A nanobody against wheat peroxisome biogenesis protein 22

The target, peroxisome biogenesis protein 22 from Triticum (possibly a single domain of it): MWEELFQVTCRLLGVILEETTPEELQNHVTVKPSVLEVLLEIAKICDVYLMEHVLDDESEEKVLSALSEAGLFTSGGLVREKVLFCSTEIGRTSFVRQLEPDWHIDSSPEIVHQLSVRLKRAVAW

The starting nanobody, numbered sequentially like the target: QVQLQESGGGLVQAGGSLRLSCAKSGRGISFSAMGWFRQAPGKEREFVAAIRWDDDSTNYADSVKGRFTILRDKGMNTAYLQMNSLEPEDTAVYYCAATYRLRLTEDEALFWGQGTQVTVSS

All structures and binding effects described here were computed, and none was measured.

1. The first candidate carried S30T in CDR1, where the serine hydrogen-bonded to target Q98 through both backbone and side chain. The prediction flagged a possible gain in affinity. Threonine kept those bonds, and elsewhere binder E108 moved away from target E60 and formed a salt bridge with target R80. Keeping the hydroxyl while adding a branch may have steadied the loop. This became the reference, the design against which new swaps were made and judged.

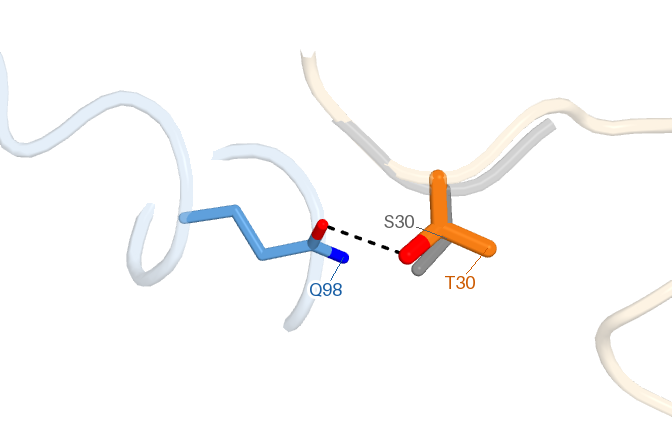
S30T beside target Q98, with the old side chain in gray, the new one in orange and the target in blue. Here and below, any dashes link polar atoms that lie close in one sampled model; only those that persist from model to model count as bonds in the text.

2. Next came I29V/D54E. I29 in CDR1 lay against target L84, F95, Q98 and L99, while D54 in CDR2 hydrogen-bonded to target S87 and T88. With these swaps, the target was predicted to find the nanobody a looser partner. The complex could not be modelled reliably. Valine may have underfilled a greasy patch, or glutamate overshot bonds suited to the shorter aspartate.

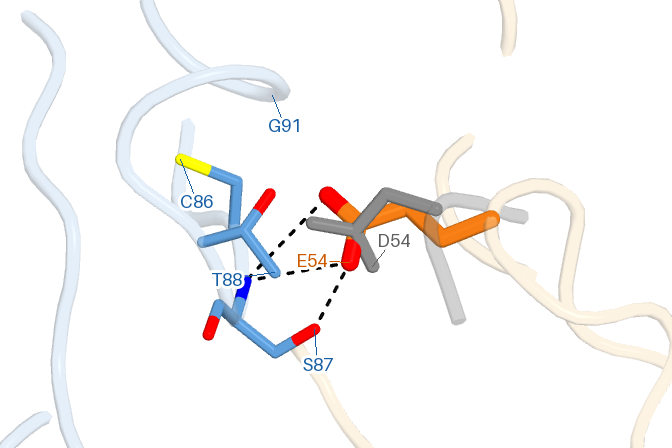
D54E with target C86, S87, T88 and G91.

3. L110H replaced a CDR3 leucine that rested against target E81. Here the computed consequence was poorer binding. Histidine still touched E81, and binder I29 lost contact with target L84, but these small differences did not explain the result.

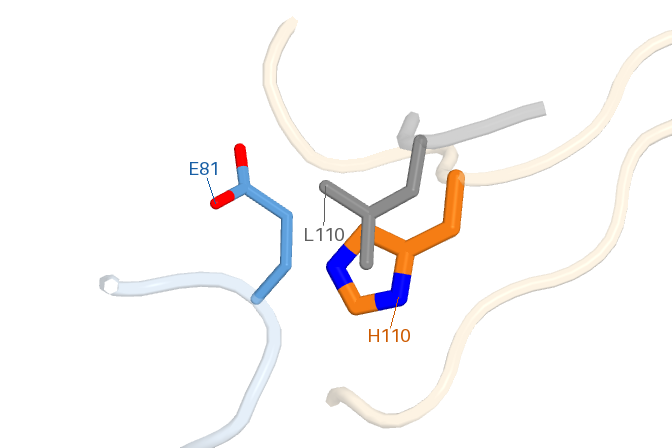
L110H next to target E81.

4. I29E/S32A changed the isoleucine on the target's L84/F95/L99 patch and a CDR1 serine that hydrogen-bonded to the backbone of target F85. Swapping these in gave a much weaker binder in the prediction. No dependable placement emerged. Burying a carboxylate among nonpolar side chains is costly, and alanine has no hydroxyl to offer F85, so either could have been responsible.

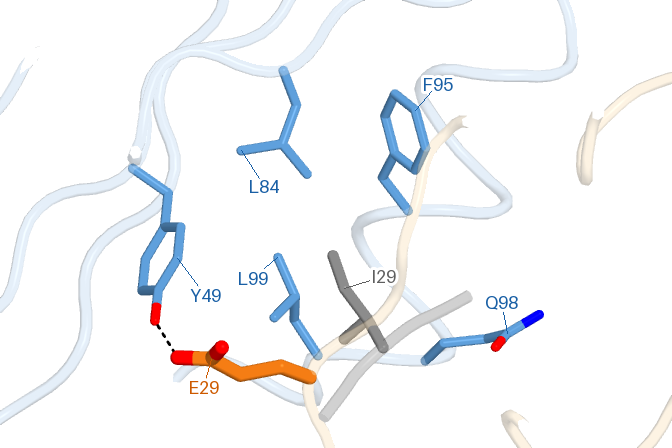
I29E among target Y49, L84, F95, Q98 and L99.

5. T30K/R101N altered the threonine bonded to target Q98 and an arginine in CDR3. That arginine lay along target E60, L64 and F85 and hydrogen-bonded to the backbone of target R80 and V83, despite the like charge of R80. The variant showed greatly reduced predicted binding, and its position on the target was uncertain. Asparagine was probably too short to do the arginine's job, although the loss of the hydroxyl at position 30 may also have mattered.

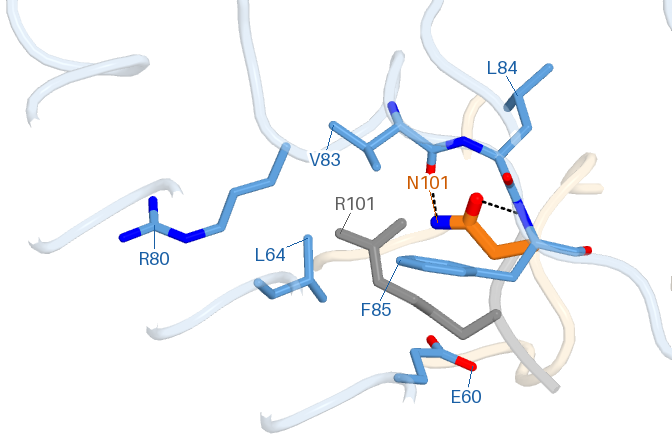
R101N with target E60, L64, R80, V83, L84 and F85.

6. I29P/E108Y combined a swap on the nonpolar patch with one in CDR3, where E108 formed a salt bridge with target R80 but sat near the like charge of target E61. Binding was expected to be weaker than the reference's. Proline still reached target L84, F95 and L99, and tyrosine hydrogen-bonded to E61. Meanwhile, binder R101 gave up its backbone bonds to target R80 and V83 for salt bridges with target E60 and E61. That rearrangement may have been a poor trade, but it could not be pinned on either swap.

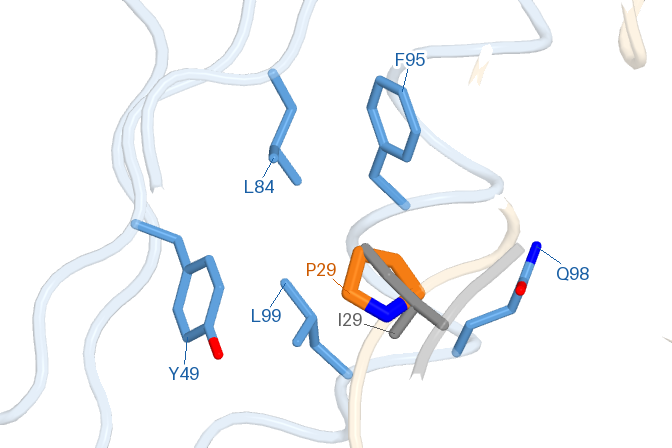
I29P with target Y49, L84, F95, Q98 and L99.

7. S32H/Y100V changed residues that both held the backbone of target F85. S32 did so through its hydroxyl, and Y100 in CDR3 through its own backbone, while also leaning on target L84. The calculation flagged a possible large loss of affinity. It gave no trustworthy arrangement of the complex. Histidine may have been too bulky so close to the target strand, and valine would have offered less surface than the aromatic ring.

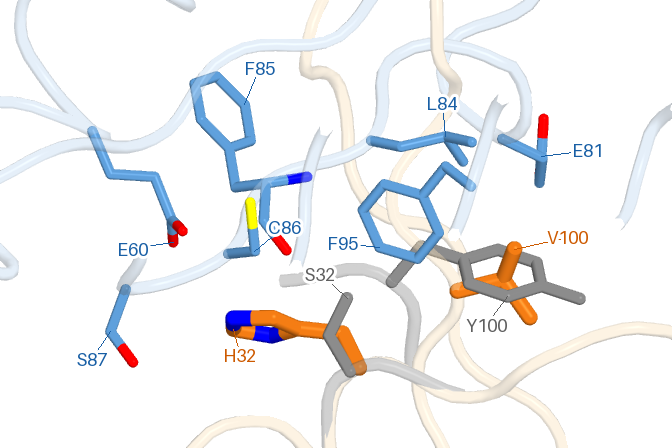
Y100V and S32H, laid onto the earlier design's pose, near target L84, F85, C86 and F95.

8. R27N/I29V paired a CDR1 arginine that had no persistent target contact with the isoleucine against target L84, F95, Q98 and L99. Built this way, the nanobody was predicted to hold the target more loosely. Its placement was again uncertain. Sharing I29V with candidate 2 made the valine a suspect, but it was never tested alone, and removing the arginine's charge could have acted at a distance.

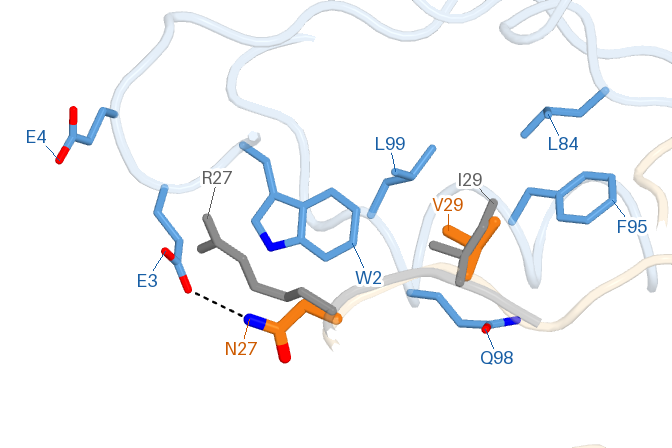
I29V and R27N with target W2, E3, E4, L84, F95, Q98 and L99.

9. I29N changed only that isoleucine on the L84/F95/L99 patch. The modelled effect was that binding worsened. Asparagine merely grazed target Q98 and L99 and no longer reached L84 or F95, and binder T30 lost its backbone bond to Q98. As the two side chains are similar in size, this suggested that the patch preferred a nonpolar partner.

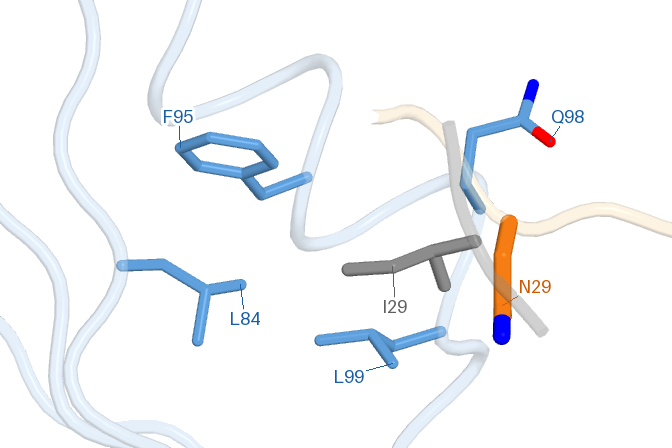
I29N facing target L84, F95, Q98 and L99.

10. R103D reversed the charge of a CDR3 residue that lay against target D57. With aspartate swapped in, the nanobody ended up a far weaker predicted binder. No reliable complex was obtained. The likeliest reason was repulsion, since target D57, E60 and E61 made this part of the surface acidic.

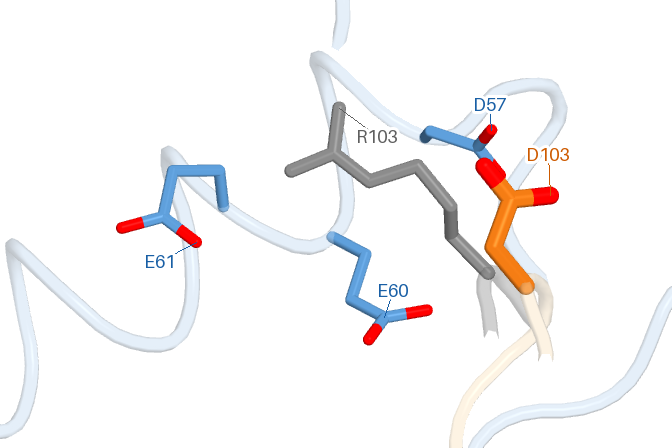
R103D near target D57, E60 and E61.

11. D55E/L102D touched CDR2 and CDR3. D55 hydrogen-bonded to target S87, while L102 nestled against target F85 and C86 and bonded through its backbone to target E60. This candidate showed sharply reduced binding in the calculation, with no well-defined position on the target. A carboxylate at 102 would have been ill suited to both the nonpolar contacts and the nearby acids, though lengthening residue 55 may have contributed.

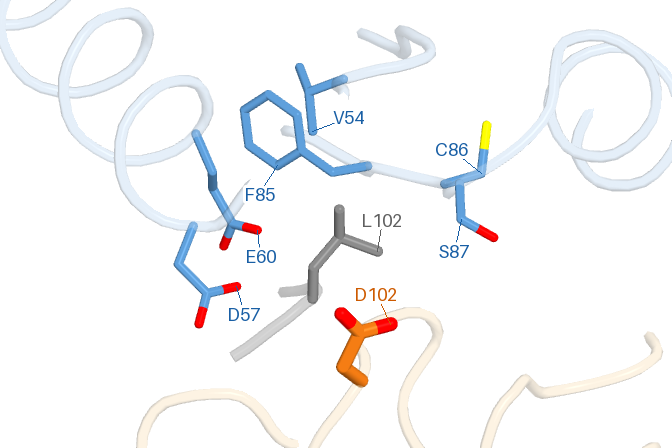
L102D with target V54, D57, E60, F85, C86 and S87.

12. A33T changed a CDR1 alanine that made no lasting contact with the target. Binding was expected to be stronger than the reference's. Threonine made no such contact either. Binder R103 gained a backbone bond to target E60, while binder I29 lost touch with target L84 and binder D54 lost a hydrogen bond to target S87. These mixed changes did not explain the gain, which may have come from support of the loops within the nanobody. A33T was carried forward.

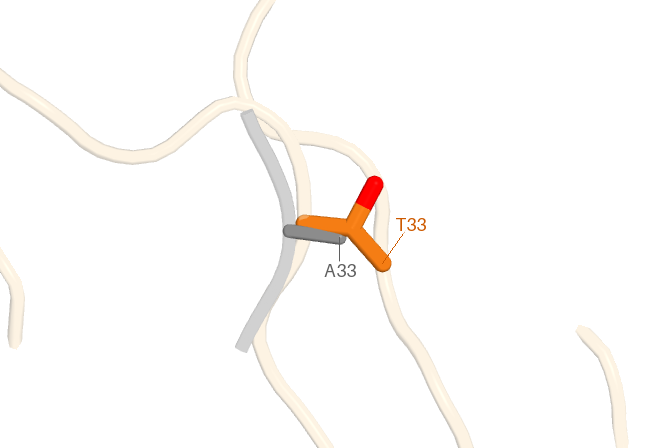
A33T, with no target residue close enough to be drawn.

13. I29P/F31P put two prolines in CDR1. I29 now lay against target F95, Q98 and L99, and F31 had no regular target contact. The prediction pointed to a possible affinity gain. P29 kept the isoleucine's contacts and P31 stayed off the target, while binder Y100 reached target F95 and binder R103 lost its backbone bond to target E60. Prolines restrict the backbone and may have held the loop in a useful shape. Since I29P had also been in the unfavorable candidate 6, its value may have depended on the accompanying swaps. Both prolines joined the reference.

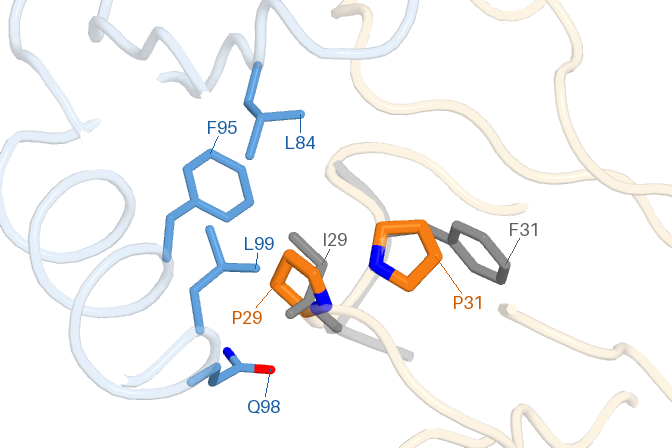
I29P and F31P with target L84, F95, Q98 and L99.

14. R103K/T105R changed the CDR3 arginine resting on target D57 and a nearby threonine with no consistent contact. The target was predicted to find this a tighter partner. K103 stayed against D57 and formed a salt bridge with it, R105 brushed the same aspartate, and binder L102 picked up target D56. Better-placed positive charge on this acidic surface would fit both this result and R103D, although the two swaps were not separated. Both were kept.

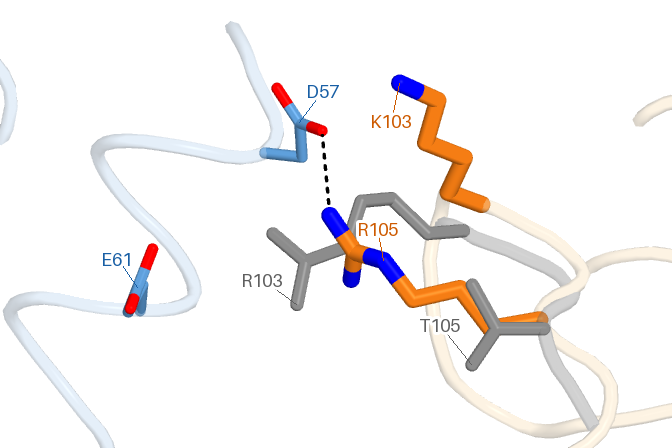
R103K and T105R near target D57 and E61.

15. S32T/D55F altered the serine bonded to the backbone of target F85 and the aspartate now resting against target S87. In the model, binding declined. T32 kept the hydrogen bond and added contact with F85, and F55 lay on target S87 and T88, while binder D54 lost its close fit against T88. The aromatic ring may have crowded D54 on this polar loop, but the contacts gave no clear explanation.

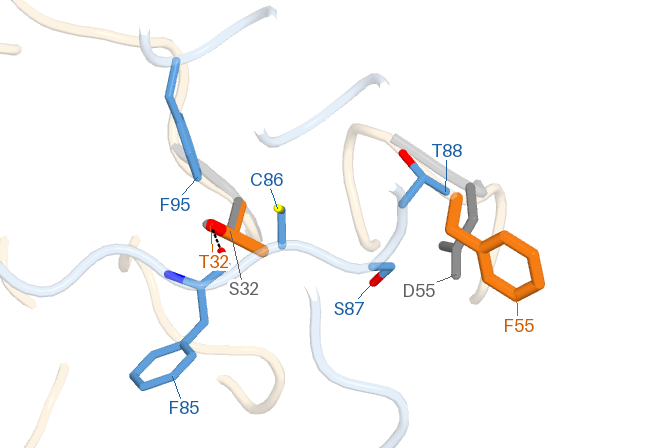
S32T and D55F with target F85, C86, S87, T88 and F95.

16. Y100W/R105N changed the tyrosine that lay against target L84 and F95 and paired with the F85 backbone, along with the arginine brushing target D57. These swaps left a much weaker predicted binder. Tryptophan kept L84 and the backbone bond but lost F95, and N105 made no persistent contact. Binder R52 and D55 also let go of target S87, and binder L102 left target D56. A poorly fitting ring, the lost positive charge, or both may have shifted the interface.

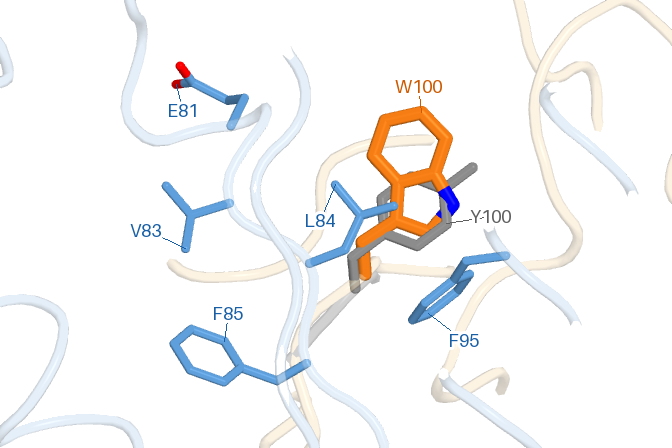
Y100W with target E81, V83, L84, F85 and F95.

Candidate 14 was the best design overall, carrying I29P/S30T/F31P/A33T/R103K/T105R. It had a confidently modelled interface and was predicted to bind far better than the starting nanobody.

Its sequence: QVQLQESGGGLVQAGGSLRLSCAKSGRGPTPSTMGWFRQAPGKEREFVAAIRWDDDSTNYADSVKGRFTILRDKGMNTAYLQMNSLEPEDTAVYYCAATYRLKLREDEALFWGQGTQVTVSS

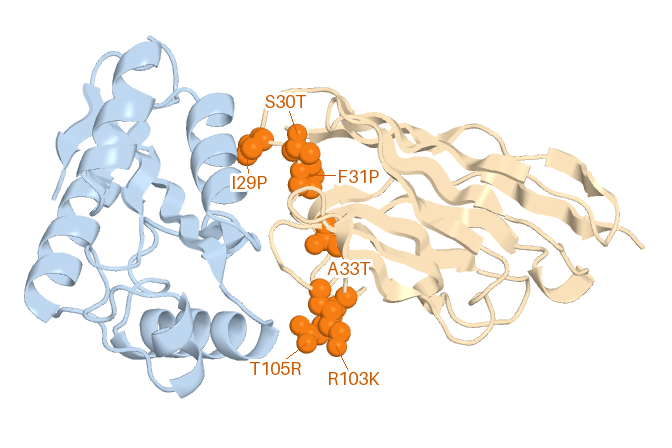
The whole final complex, with the target in pale blue, the binder in pale orange and the side chains that differ from the start as orange spheres.

The predictions favored a binder that gripped the target strand around F85 by its backbone and covered the nonpolar surface on either side. In the best design, binder S32 supplied a small hydroxyl and Y100 a backbone bond and a ring reaching target L84 and F95. L102 supplied a nonpolar side chain, and R101 the reach to bond with the backbone of target R80 and V83. Binder D54 held the target's S87/T88 loop with a short carboxylate. Most of these positions were changed only in pairs, or not separated from other swaps, so their individual importance remained an inference.

In CDR1, the predictions favored a nonpolar residue at 29 against target F95 and L99 (isoleucine, or proline together with P31), threonine at 30 for target Q98, and threonine behind the interface at 33. In CDR3 they favored positive charge facing target D57, best supplied by K103 with R105. They argued most directly against an acid at 103, a polar residue at 29 and histidine at 110, and more tentatively against an acid at 102 or resizing the side chains at 32, 54, 55, 100 and 101.